Researcher: This site on FeoA, an iron transport protein from Bacillales, mixes exposed hydrophobic side chains with arginines and a lysine. A binder has to cover the greasy surface while accommodating those charges.

The target is: MILTDIHAGQKARITNTNMMSELVQRRLLDFGIMEGTLIKIKRILPLGGPIAIEAEGQLIGIRRCDAKMMRVEIV

The starting nanobody is: EVQLVESGGGLVQPGGSLTLSCAASGFTISRNLMAWYRQAPGKKRELVAFITTKSGPEYMDSVKGRFTISRDNAKNSVYLQMNSLRAEDTAVYYCAAYIFRREPESWGQGTLVTVSS

Modeller: The complexes are modelled and the outcomes predicted from them, so nothing here is measured. Numbering runs sequentially along each chain, not by an antibody scheme. Each variant is built on and compared with the best design so far, the template.

Researcher: I only have budget for variants that improve binding. Does T52L+Y98F qualify?

Modeller: It doesn't; predicted binding is about flat, so the template stays. In CDR2, L52 settles against target L59 and I60, which threonine only grazes. In CDR3, F98 keeps target R43 and L45 but loses K42, A52 and L59. Binder R102 and W107 pick up contacts, so gains and losses may cancel.

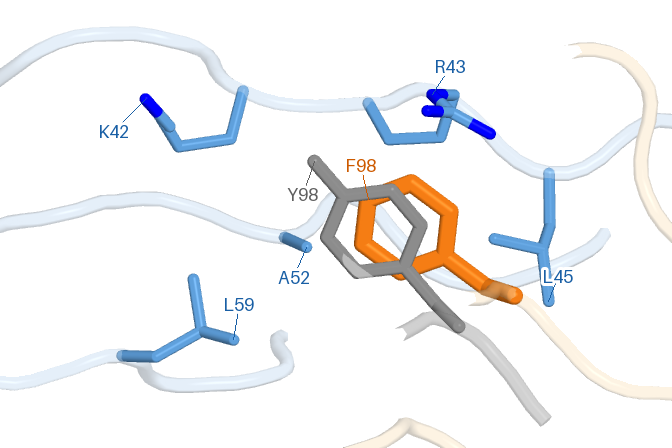
Y98F, with the old side chain gray, the new one orange, and target K42, R43, L45, A52 and L59 blue. Here and below, any dashes link polar atoms that lie close in one sampled model; the discussion ignores those that don't recur across predictions.

Researcher: Might F50K be expected to bind more poorly?

Modeller: Yes, much poorer binding is expected. F50 in CDR2 lies against target P50, G61, I62 and R63, and the lysine variant cannot be placed reliably. Trading that ring for a positive charge beside an arginine is probably costly.

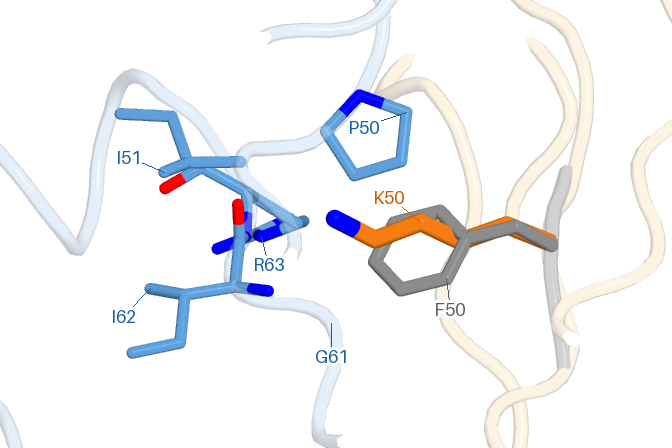
F50K laid onto the template's pose, with target P50, G61, I62 and R63.

Researcher: Characterise the effect of F50L.

Modeller: Unfavourable: predicted binding suffers, again with no dependable pose. Leucine is hydrophobic too, which suggests that the patch around target P50 and G61 also needs the ring's broad, flat shape.

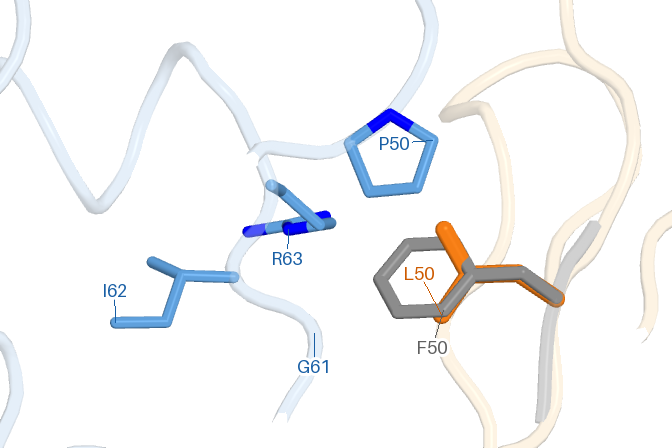
F50L laid onto the template's pose, with target P50, G61, I62 and R63.

Researcher: Would L33N+K54F be worth keeping?

Modeller: No, modelled binding declines sharply. In the template, L33 in CDR1 touches target P50, and K54 in CDR2 meets target F31 and Q58. The variant's placement is uncertain. Making position 33 polar may weaken hydrophobic packing, but neither replacement can be blamed alone.

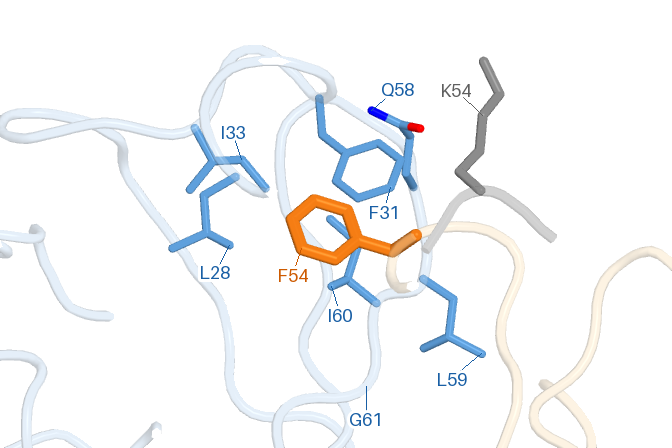
K54F laid onto the template's pose, near target F31, Q58, L59 and I60.

Researcher: Does E103D qualify as an improvement?

Modeller: It doesn't; predicted binding goes down. E103 in CDR3 only brushes target K42 and R43, and the shorter aspartate yields no trustworthy pose. Such faint contacts don't explain the drop.

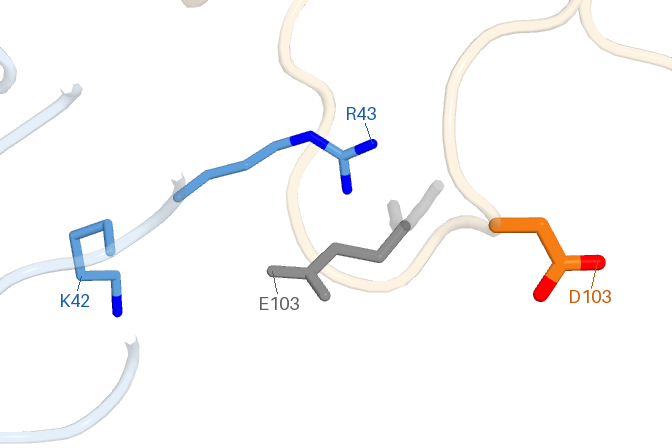
E103D beside target K42 and R43.

Researcher: Might K54E bind more poorly?

Modeller: No; it is expected to bind better, and becomes the template. Binder position 54 keeps target Q58 and gives up F31, while binder E103 gains a salt bridge with target R43. Swapping a positive charge for a negative one plausibly suits this basic site, though the new glutamate forms no salt bridge itself.

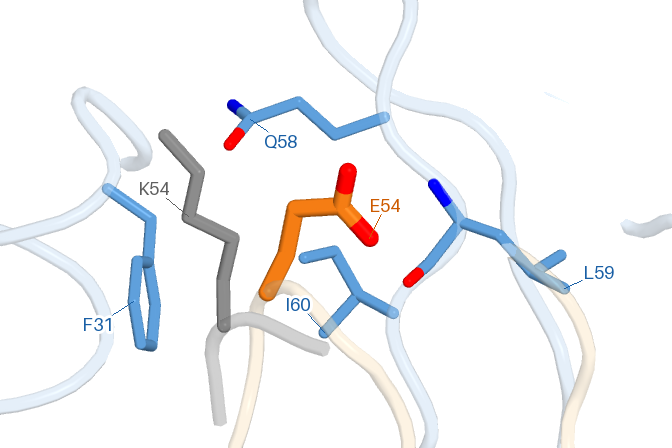
K54E with target F31, Q58, L59 and I60.

Researcher: How would you characterise E58D+E103D?

Modeller: Unfavourable: computed binding suffers. Binder position 58, in CDR2, trades its salt bridge with target R27 for one with R63 and stays near the like charge of target D66. Binder position 103 loses its bridge to target R43. Shorter reach may matter at either position.

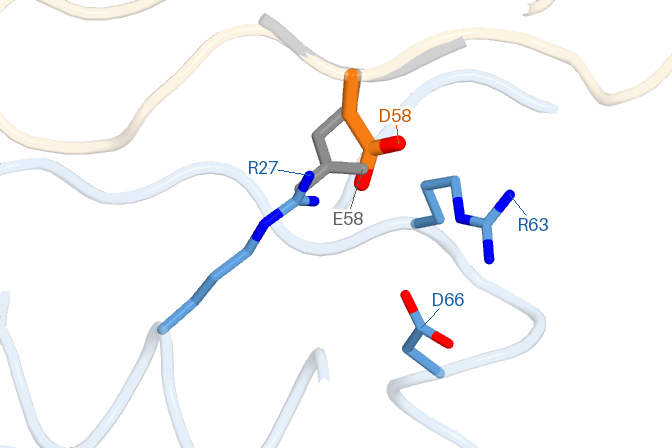
E58D with target R27, R63 and D66.

Researcher: If F100V+E103D were adopted, would it be worth keeping?

Modeller: Yes, predicted binding improves, and both join K54E in the template. F100 in CDR3 rests on target K42, E54 and L59, whereas valine just grazes L59. Here D103 holds the bridge to target R43, and framework Y37 gains target G49. Less bulk may let the loop seat differently, but the two replacements aren't separated on this template.

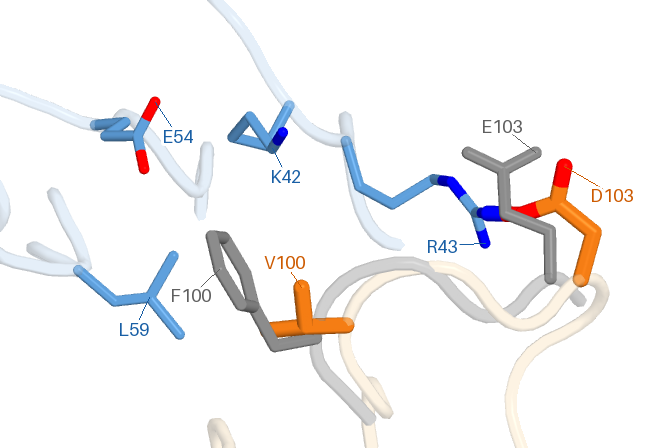
F100V+E103D with target K42, R43, E54 and L59.

Researcher: Does S55V earn a place in my budget?

Modeller: It doesn't; predicted binding falls steeply. S55 in CDR2 fits against target F31 and I60, while valine retains only F31. A branched side chain may be too bulky there.

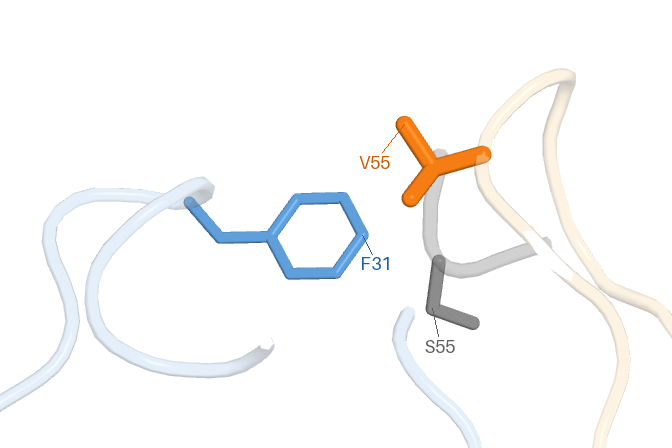
S55V beside target F31, with the template laid onto the new pose.

Researcher: Should I expect poorer binding from T52D+S55H?

Modeller: Yes, far poorer binding is predicted. T52 hydrogen-bonds to the backbone of target L59; aspartate bonds to that of G61 instead. H55 loses serine's packing against target F31 and I60. The pose shifts, and despite new contacts, binder L33 and Y37 lose their hold on target P50, P46 and L47. Either replacement could drive that shift.

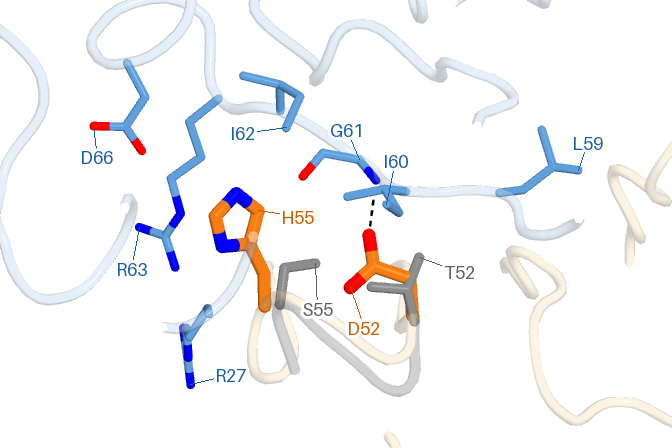
T52D+S55H near target R27, L59, I60 and G61, with the template laid onto the new pose.

Researcher: Characterise the effect of E105M.

Modeller: Strongly unfavourable: modelled binding suffers badly. E105 in CDR3 forms a salt bridge with target R43 and touches P46. Methionine keeps target P46 and adds L45 but loses the bridge, while binder Y37 loses target G49. Extra hydrophobic contact apparently cannot replace the charge pair.

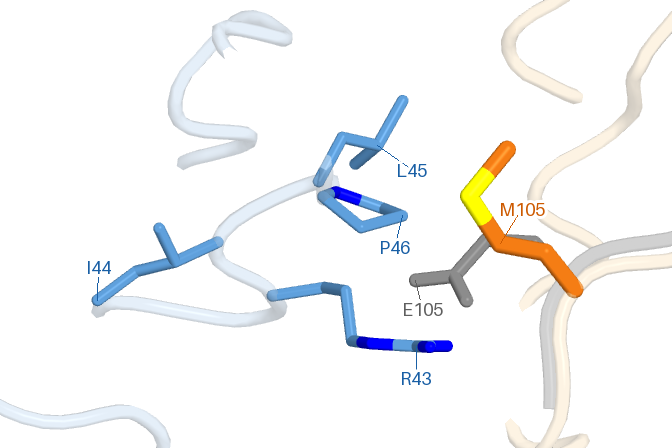
E105M with target R43, I44, L45 and P46.

Researcher: Is E54V+V100P worth keeping?

Modeller: No, predicted binding declines. V54 adds target F31 to its contact with Q58, and P100 sits more closely against target L59. Losing the negative charge or stiffening CDR3 might outweigh that packing; the contacts alone don't explain it.

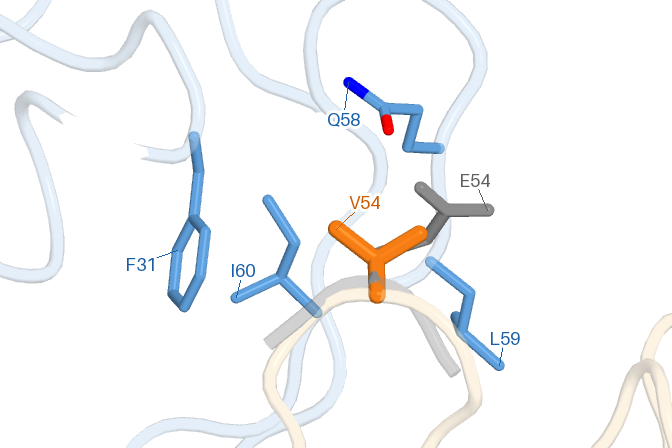
E54V with target F31, Q58, L59 and I60.

Researcher: Does F50Y+P57E qualify for the budget?

Modeller: It doesn't; computed binding drops a long way, with no reliable pose. Tyrosine's hydroxyl may fit badly where F50 meets target P50 and G61 through R63. Binder P57 hardly reaches target R27, but replacing it could alter CDR2's shape, so the cause stays open.

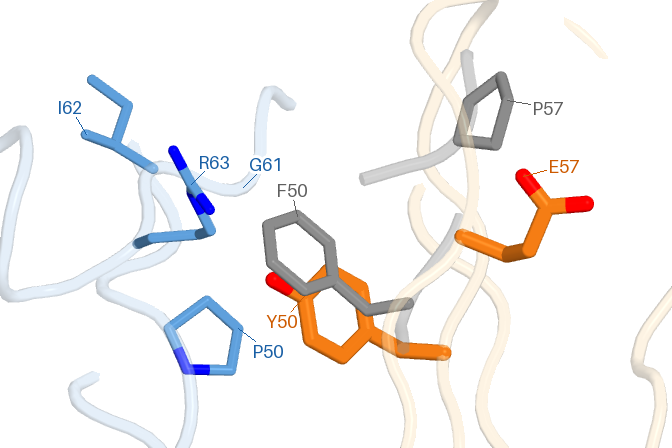
F50Y+P57E with target P50, G61, I62 and R63.

Researcher: Might Y59F+Y98N bind more poorly?

Modeller: Yes, much poorer binding is expected. Y98 spans target K42, R43, L45, A52 and L59, whereas asparagine holds only R43. Binder position 59, in CDR2, loses its backbone hydrogen bond to target R63, and framework D61 loses its salt bridge there. Gains elsewhere seemingly cannot offset weakening both patches.

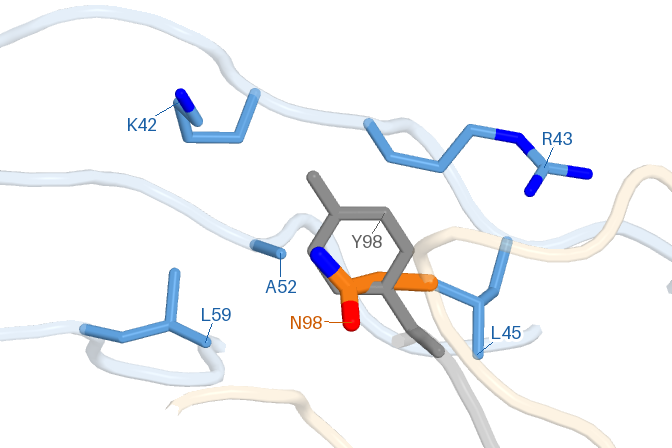
Y98N with target K42, R43, L45, A52 and L59.

Researcher: What is the effect of R31Y+E54K?

Modeller: Unfavourable: predicted binding suffers. Position 31 in CDR1 only skims target L59 either way, and binder position 54 keeps target Q58. Binder E58 gains a bridge to target R63, while binder Y37 loses target G49. The decline fits a preference for acid at 54, although R31Y may contribute.

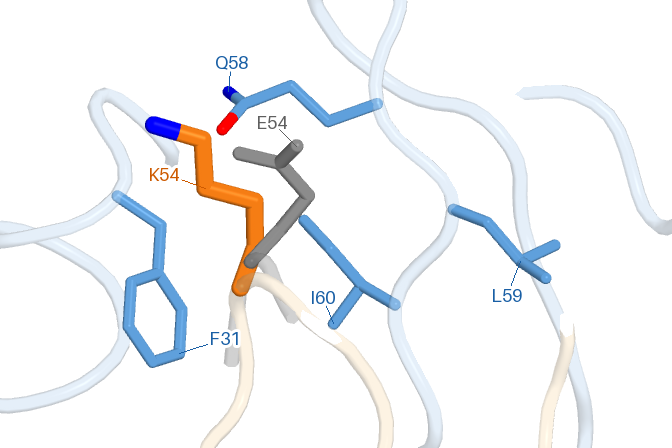
E54K with target F31, Q58, L59 and I60.

Researcher: If P104G were adopted, would it be worth keeping?

Modeller: Yes, predicted binding improves, so it enters the template. Both residues scarcely touch target R43, but binder D103 adds a backbone hydrogen bond to that arginine, and binder V100 closes onto target L59. Glycine's flexibility probably lets its CDR3 neighbours settle.

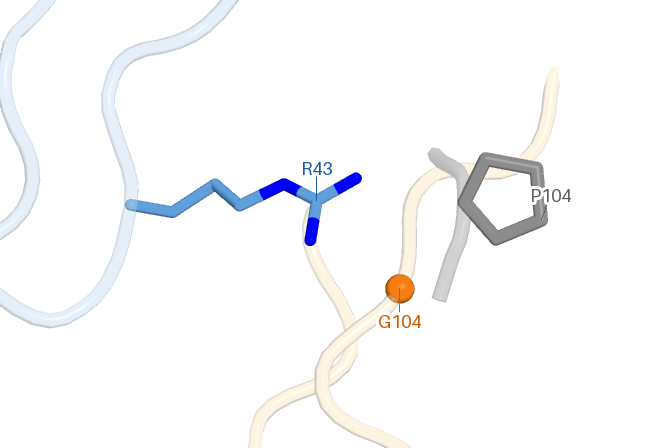
P104G beside target R43.

Researcher: Which design is best overall?

Modeller: The one carrying K54E+F100V+E103D+P104G. It is predicted to bind far better than the start, with moderate confidence in its modelled interface.

Its sequence is: EVQLVESGGGLVQPGGSLTLSCAASGFTISRNLMAWYRQAPGKKRELVAFITTESGPEYMDSVKGRFTISRDNAKNSVYLQMNSLRAEDTAVYYCAAYIVRRDGESWGQGTLVTVSS

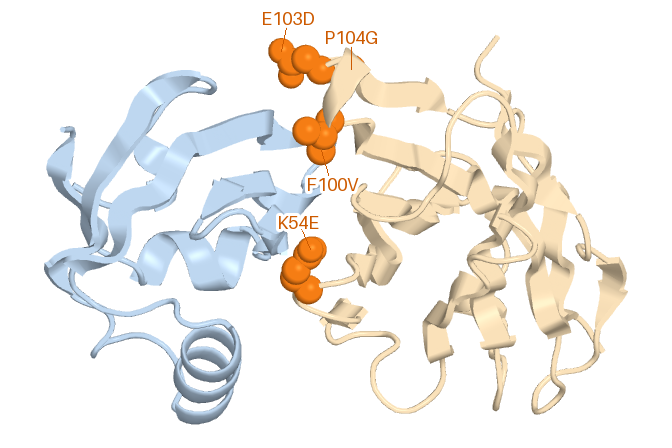
The final complex, with the target pale blue, the binder pale orange and the side chains changed by K54E+F100V+E103D+P104G as orange spheres.

Researcher: What does this target want from a binder?

Modeller: The predictions favour hydrophobic cover for target residues 46 to 50, supplied by binder L33, Y37, L47 and especially F50, with Y98 spread across target K42, R43, L45 and A52. Around that, binder acids meet the target's arginines: E58 pairs with R27, D61 with R63, and D103 and E105 with R43. In the binder they also favour glutamate at 54, a small serine at 55 and a flexible glycine at 104. Aspartate at 103 appears in an improvement only alongside valine at 100.

They argue against replacing the ring at 50 with lysine or leucine, enlarging position 55, or giving up the charge at 105 for more hydrophobic contact.